Student: Which surface does this antibody Fv cover on its target, a KTSC domain-containing protein from Burkholderiaceae?

The target sequence is: MQPYRNVAGNSGVTAFEILRDGIRVRFADGRTYLYTYRESGRTHVEQMKQRARAGRGLSSYISQTHVPYADKTDRRHD

The starting design is: VH: QVQLQQSGAELSKPGASVKMSCKASGYTFTYHAMHWIKQRPGQGLEWIGYIDPDVGYTEYNQNFKDKATLTADKSSSTAYMELSSLTSEDSAVYYCARLENSTSYWGQGTTLTVSS VL: DIQLTQSPSSLAVSAGDNVTMSCKSSQSLLLYPIGLNNLAWYQQKPGQSPKLLIYWASNRASGVPDRFTGSGSGTDFTLTISRVQVEDLAIYYCHQMYIGQTFGGGTKLEIK

A model of the two together, with the target as the first chain:
């Protein structure tokens, strides 16, 4: 995973991984969530990729739109 | 060793503009937003906005969109705030800050006095 | 916009007392899909810049004594100071960075 820039300093997101048809997001509690075209929708996944690359707005996008996730892990991995 | 050094006190007249500075050291300037906060005498803290110094992206509190302009100079690691059309309501201490989840760094403040 | 309402606006206590102050948000600060609240507490002593005390509603910043305790979730948050000391004389602000940025109006703590 690559670090999320967190430009404004306020994000609950710490890292992300861009996938061909999804995005994996790690949050400040150490949990990782997988978002896919199939489960989350192509529009949401692409909006999330854009924000992840910019380093701003990803956590608020997820929270405000309640993007459904395909899977989660209960433990931090590095 | 992170330090934010702000420019000195300003005395201005109503209707004028003022530009104050915040020089950053001890970290990579372009990796972190610079926030600006207003505090009038005897009053609370009011967030003005931030700038992403890497790309020049800015966000502003709605109340300051027509008052404040945030810029940054990467080569000098310095953030700037310009206040326009000054009134007595603009008399305050202005802070620059890095506001992060688990830590914060604040400048010492710049006092602006607007008098007739 | 998210509004933060702090109460009381001021209080005076004796050294050694325990104090509690409130911050109420106009909207939930709880992040989906995780259970963290994007609320911080700042201390501003006379003549000084603000200092971060608490982040994620309940985590102490580095170097903050354990007599400072943050709690609450959603819209209702509390800062508790156990065994208040003279150096705790300050204004305390809550702060949210969930949508935009907002400081509460502050609670002034005086030691009589």
């Amino acid at each position: 995973m690559q670090p999320y820039r967190n430009v404004a300093g306020n994000s609950g997101v710490t890292a992300f991984e861009i996938l061909r048809d999804g995005i994996r997001v790690r949050f400040a509690d150490g949990r990782t969530y997988l978002y896919t075209y199939r489960e989350s929708g192509r529009t949401h996944v692409e909006q999330m990729k854009q924000r992840a690359r910019a380093g701003r707005g990803l956590s608020s996008y997820i929270s405000q739109t309640h993007v459904p996730y395909a899977d989660k892990t209960d433990r931090r991995h590095d | 060793q992170v330090q934010l050094q702000q420019s000195g006190a300003e005395l201005s007249k109503p209707g004028a503009s003022v530009k104050m500075s915040c020089k950053a050291s001890g970290y990579t300037f372009t990796y972190h937003a610079m926030h600006w906060i207003k505090q009038r005498p005897g009053q609370g803290l009011e967030w003005i906005g931030y700038i992403d110094p890497d790309v020049g992206y800015t966000e502003y509190n709605q109340n300051f969109k027509d008052k404040a302009t945030l810029t940054a100079d990467k080569s000098s690691s310095t953030a700037y705030m310009e206040l326009s059309s000054l009134t007595s309501e603009d008399s305050a201490v202005y802070y620059c800050a890095r506001l992060e989840n688990s830590t914060s760094y604040w400048g010492q403040g710049t006092t602006l006095t607007v008098s007739s | 916009d998210i509004q933060l309402t702090q109460s009381p606006s001021s209080l005076a206590v004796s050294a050694g007392d325990n104090v509690t102050m409130s911050c109420k948000s106009s909207q939930s600060l709880l992040l989906y899909p995780i259970g963290l609240n994007n609320l911080a507490w700042y201390q501003q002593k006379p003549g000084q810049s603000p200092k971060l005390l608490i982040y994620w509603a309940s985590n102490r910043a580095s170097g903050v004594p354990d007599r400072f305790t943050g709690s609450g979730s959603g819209t209702d948050f509390t800062l508790t100071i156990s065994r208040v000391q003279v150096e705790d004389l300050a204004i305390y602000y809550c702060h949210q960075m969930y949508i935009g940025q907002t400081f509460g109006g502050g609670t002034k703590l005086e030691i009589k």

Tutor: It covers the target's loop from R5 to G12, a patch formed by F27, A28, D29 and Y33, and the stretch from R56 to V67, which includes a short helix. VH and VL are each numbered sequentially. All structures and binding outcomes here are computed, not measured.

Student: What does the swap VL M97R do?

Tutor: M97, in CDR-L3, packs against target N10 and hydrogen-bonds to it through its own backbone. With arginine, predicted binding is stronger. R97 keeps those contacts, rests against target G9 and hydrogen-bonds to the backbone of A8 and G9. Its guanidinium probably suits the loop's exposed carbonyls. This variant becomes the incumbent, the best design so far.

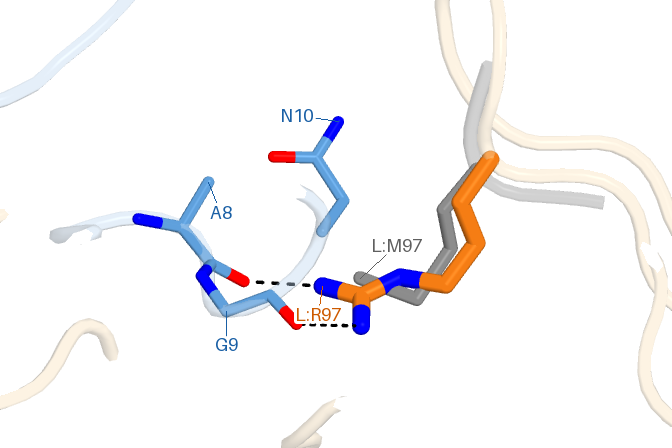
VL M97R beside target A8, G9 and N10, with the old side chain gray, the new one orange and target residues blue. These views use one predicted model apiece and draw its polar contacts as dashes; the description keeps to bonds found in a majority of the models.

Student: And VL I99K?

Tutor: I99, also in CDR-L3, lies against target Q64. Predicted binding is about the same. Lysine only grazes Q64, suggesting that this packing contributes little. The incumbent stays.

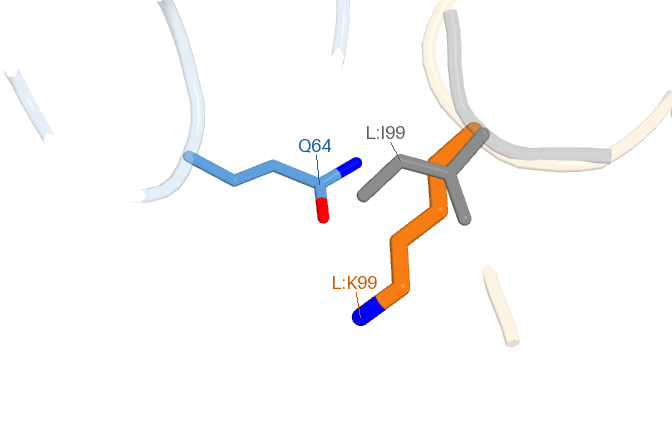
VL I99K with target Q64.

Student: What about VL I34F?

Tutor: I34, in CDR-L1, contacts target F27, D29 and Y33. The modelled interface improves. Phenylalanine gives up Y33 but adds G12 and A28, so a flat ring may cover this patch better. VL R97 stops packing on G9, while VL Y98 gains contacts with target S60 and Q64 and a hydrogen bond to S63. F34 is carried forward.

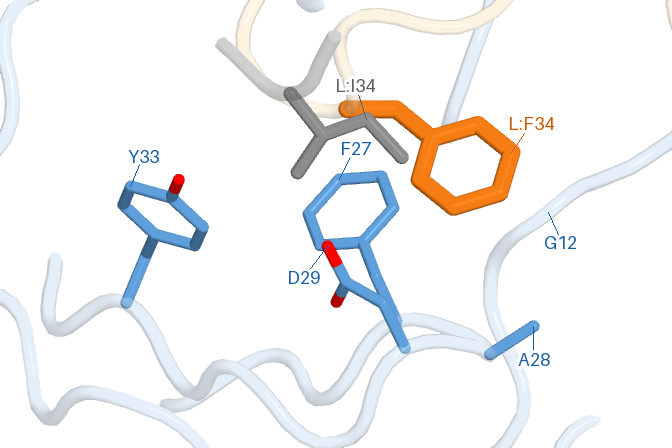
VL I34F with target G12, F27, A28, D29 and Y33.

Student: How does VH T103S fare?

Tutor: T103, in CDR-H3, has no steady contact with the target. The modelled interface is essentially unchanged. Serine makes none either, so the missing methyl group probably matters little. The incumbent keeps threonine.

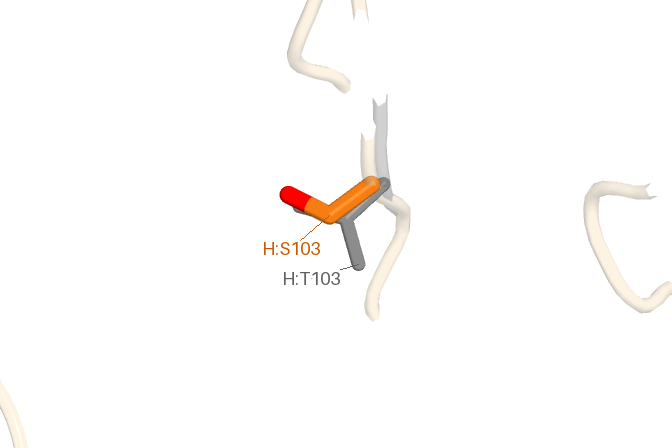
VH T103S, with no target residue near enough to draw.

Student: And VL L30V?

Tutor: L30, in CDR-L1, only brushes target S63. The swap is predicted to impair binding and is dropped. Valine brushes S63 too, but VL Y98 loses its packing against target S60 and Q64. Leucine may support the neighbouring binder loops, though its own target contacts don't explain the result.

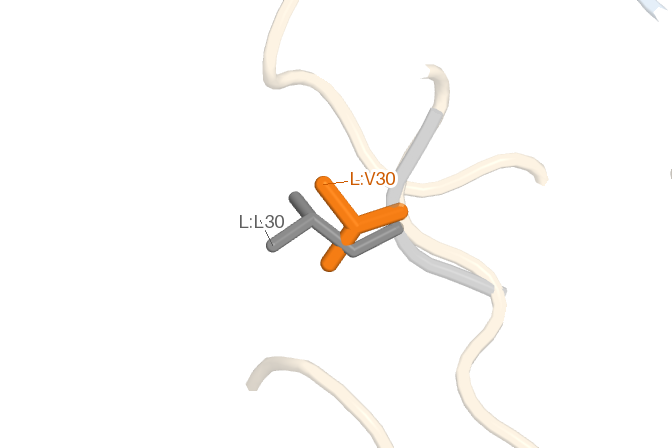
VL L30V, with no target residue within drawing range.

Student: What happens with VH D52L/VL Y98L?

Tutor: D52, in CDR-H2, forms a salt bridge with target R5 and touches V7. Y98, in CDR-L3, lies along target S60, S63 and Q64, hydrogen-bonding to S63. Predicted binding is far weaker. No reliable pose emerges, so new contacts cannot be described. Leucine offers neither charge nor hydroxyl, but the blame cannot be divided between the swaps. Both are discarded.

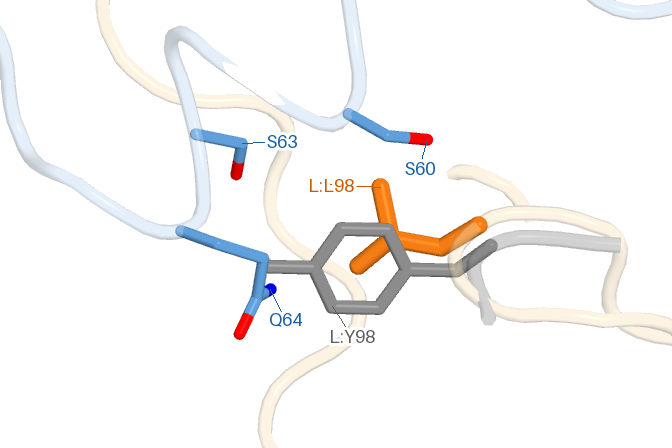
VL Y98L with target S60, S63 and Q64.

Student: And VH H32I/VL Y98L?

Tutor: H32, in CDR-H1, skims target V7, while Y98 lies along the helix. This variant is predicted to bind more weakly and is set aside. I32 skims target N6, V7 and G9, and L98 makes just a backbone hydrogen bond to S60. Losing the ring's packing is a plausible cause, though neither swap is isolated. The milder decline hints that D52L added damage in the previous pair.

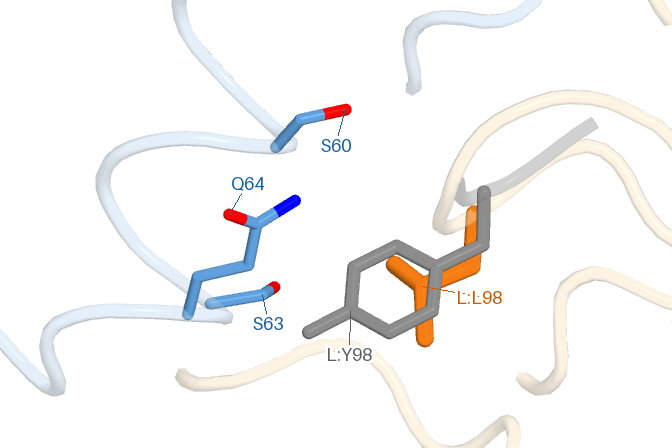
VL Y98L beside the target helix residues S60, S63 and Q64.

Student: What does VH T30L do?

Tutor: T30, in CDR-H1, hydrogen-bonds to target R5 through its backbone. Expected affinity hardly moves. Leucine has only a glancing contact with R5, so that bond appears dispensable. The incumbent stands.

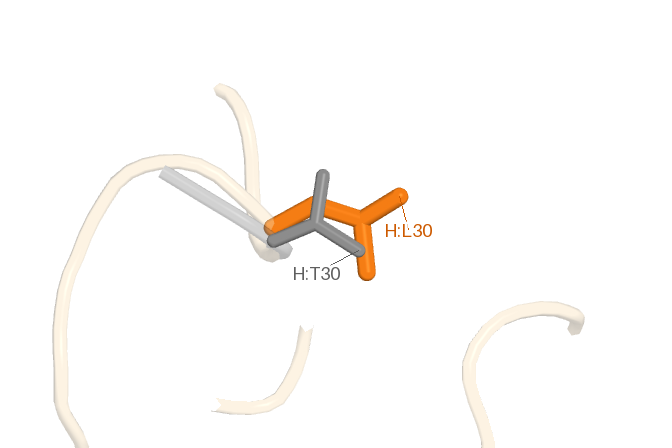
VH T30L, with no target residue close enough to show.

Student: How about VL L31I/Q101E?

Tutor: L31, in CDR-L1, lightly touches target S59 and S63, and Q101, in CDR-L3, has no lasting target contact. The pair is expected to enhance affinity. I31 touches the same serines lightly, and E101 just reaches target N10. Such faint contacts don't explain the gain, and neither swap can claim it alone. Both enter the incumbent.

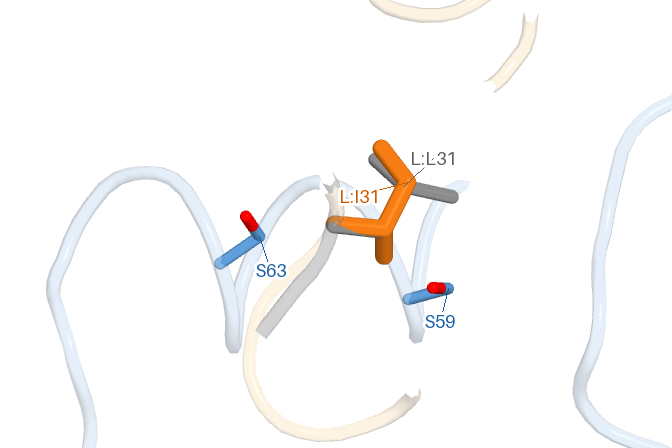
VL L31I with target S59 and S63.

Student: What if VL R97M restores the methionine?

Tutor: R97 hydrogen-bonds to the backbone of target A8 and G9, besides contacting N10. The modelled interface deteriorates sharply. Methionine keeps the N10 contacts but loses the bonds to A8 and G9, and a salt bridge gained between VH D52 and target R56 does not compensate. This supports a need for hydrogen-bond donors here, and arginine stays.

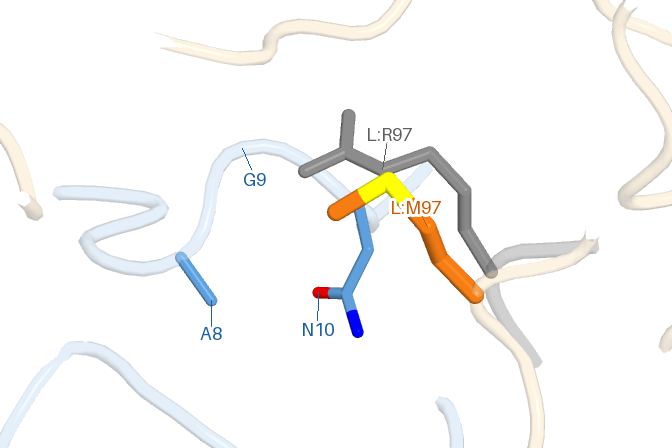
VL R97M with target A8, G9 and N10.

Student: And VH Y57W?

Tutor: Y57, in CDR-H2, rests against target R56. Predicted binding is comparable. Tryptophan rests there too, so either aromatic face seems adequate beside the arginine. The incumbent retains tyrosine.

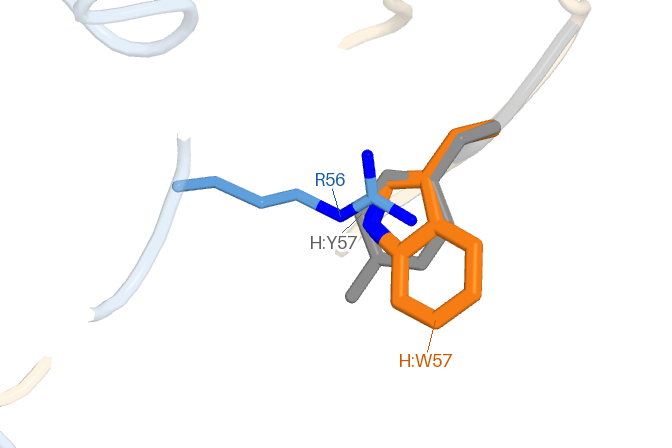
VH Y57W with target R56.

Student: What comes of VL I31L/F34I?

Tutor: I31 grazes target S59 and S63, while F34 covers G12, F27, A28 and D29. These reversions are expected to reduce affinity and are not kept. L31 grazes the same serines plus G12, and I34 holds only F27 and D29. VH N101 gains a hydrogen bond to target N6, and VL W56 meets A28, but VL Y98 loses its S63 hydrogen bond and its S60 and Q64 packing. That reverses the gains seen with F34, making the ring's removal a likely contributor.

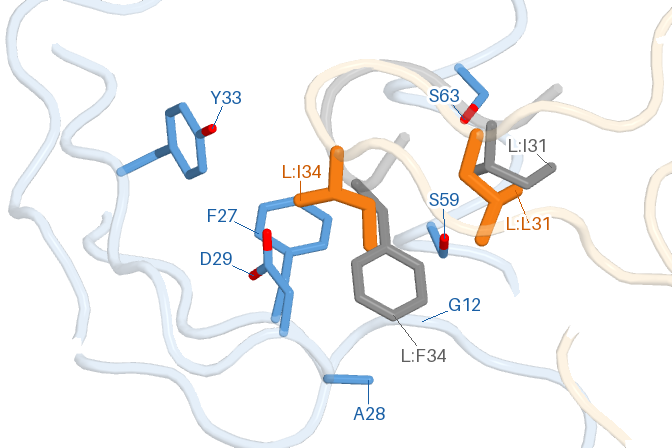
VL I31L/F34I with target G12, F27, A28, D29, Y33, S59 and S63.

Student: And VH D52H/VL Y98V?

Tutor: D52 pairs with target R5 and touches V7, and Y98 contacts S60, S63 and Q64. Predicted binding is weaker. Histidine keeps V7 without the salt bridge, and valine has no steady contact. VH A33 lets go of target V7 and VL I99 of Q64, although VH Y50 gains V7 and VH Y57 hydrogen-bonds to R56. Either swap could be responsible, and the incumbent takes neither.

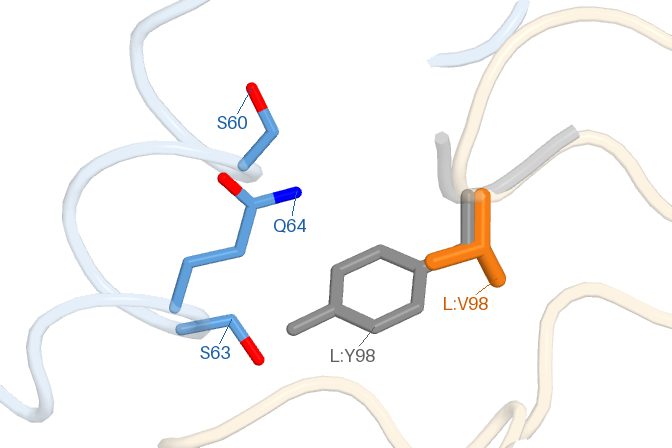
VL Y98V with target S60, S63 and Q64.

Student: What about VH A33V/VL R97K?

Tutor: A33, in CDR-H1, packs against target V7, with a hydrogen bond between their backbones. R97 bonds to target A8, G9 and N10. The variant is predicted to bind much more weakly and is dropped. V33 keeps V7 and adds A8, but both K97 and VH H35 now lack a bond to the A8 backbone. New contacts with target A28, R56 and I62 don't make up for it. Valine may crowd the loop, or lysine may fail to span two carbonyls as arginine can.

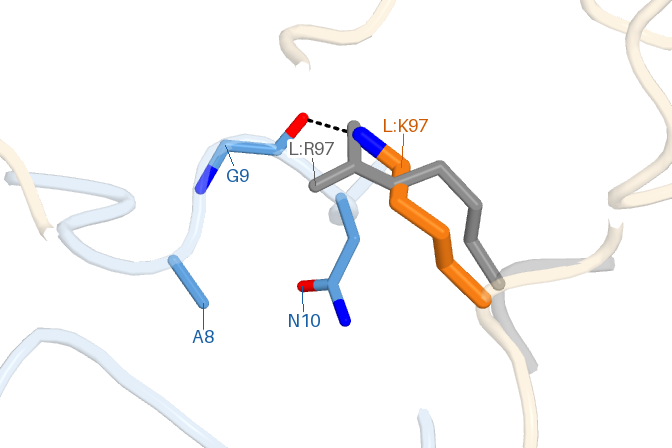
VL R97K with target A8, G9 and N10.

Student: How does VL F34I/N38Q fare?

Tutor: F34 covers target G12, F27, A28 and D29, and N38, also in CDR-L1, hydrogen-bonds to the backbone of target N10. The modelled interface deteriorates greatly, so the incumbent stays. I34 trades G12 and A28 for Y33, and VL W56 picks up A28. VL Y98 again loses its S63 hydrogen bond and its S60 and Q64 packing. Q38 keeps the N10 bond, so the contacts alone don't explain so large a fall.

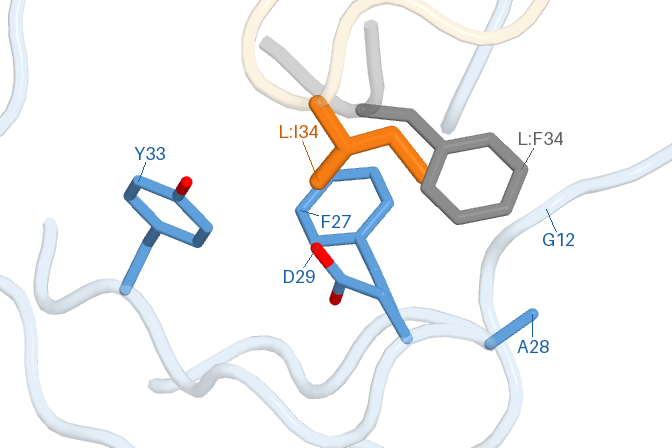
VL F34I with target G12, F27, A28, D29 and Y33.

Student: And VL F34I alone?

Tutor: F34 starts from the same four contacts. The swap is predicted to impair binding, and phenylalanine stays. I34 touches target F27, D29 and Y33, while VL Y98 stops packing on S60 and Q64. The ring thus seems to matter both directly and by helping to seat Y98. The steeper fall with N38Q suggests that the longer amide carries a cost of its own.

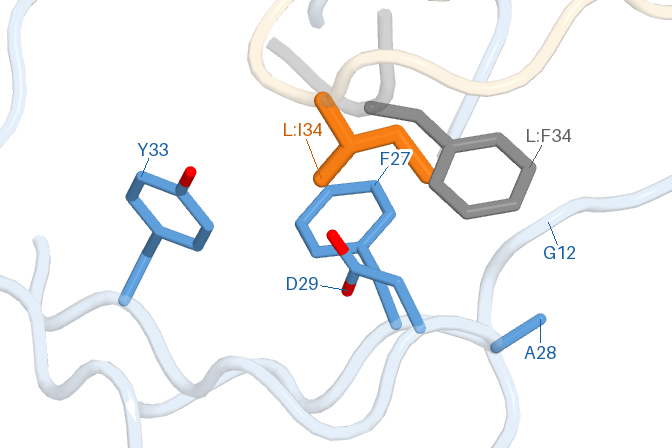
The single swap VL F34I with target G12, F27, A28, D29 and Y33.

Student: Which design is best overall?

Tutor: The incumbent with VL L31I/I34F/M97R/Q101E and an unchanged VH. It is predicted to bind far more tightly than the start, with a confidently modelled interface.

Its sequence is: VH: QVQLQQSGAELSKPGASVKMSCKASGYTFTYHAMHWIKQRPGQGLEWIGYIDPDVGYTEYNQNFKDKATLTADKSSSTAYMELSSLTSEDSAVYYCARLENSTSYWGQGTTLTVSS VL: DIQLTQSPSSLAVSAGDNVTMSCKSSQSLLIYPFGLNNLAWYQQKPGQSPKLLIYWASNRASGVPDRFTGSGSGTDFTLTISRVQVEDLAIYYCHQRYIGETFGGGTKLEIK

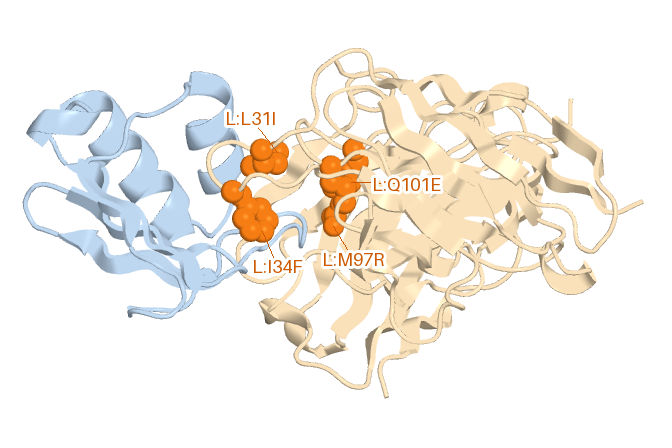
The whole final complex, with the target pale blue, the binder pale orange and side chains that differ from the start as orange spheres.

Student: So what does this target want from a binder?

Tutor: The predictions favor hydrogen bonds to the backbone of its V7 to S11 loop, supplied by arginine at VL 97 along with VH A33, H35 and N101 and VL N38. They also favor phenylalanine at VL 34, covering target G12 and F27 to D29. VL Y32 and P33 contact the target's helix and aromatic patch respectively, but are never varied.

With less certainty, because the evidence comes from paired swaps, they favor tyrosine at VL 98 against the helix, aspartate at VH 52 opposite target R5, and VL I31 together with E101. VH 30, 57 and 103 and VL 99 tolerate the swaps tried without gaining from them.

The predictions argue against methionine at VL 97, isoleucine at VL 34 and valine at VL 30. Lengthening VL N38, or combining a bulkier VH 33 with lysine at VL 97, also looks unfavorable, even when most contacts with the target's loop survive.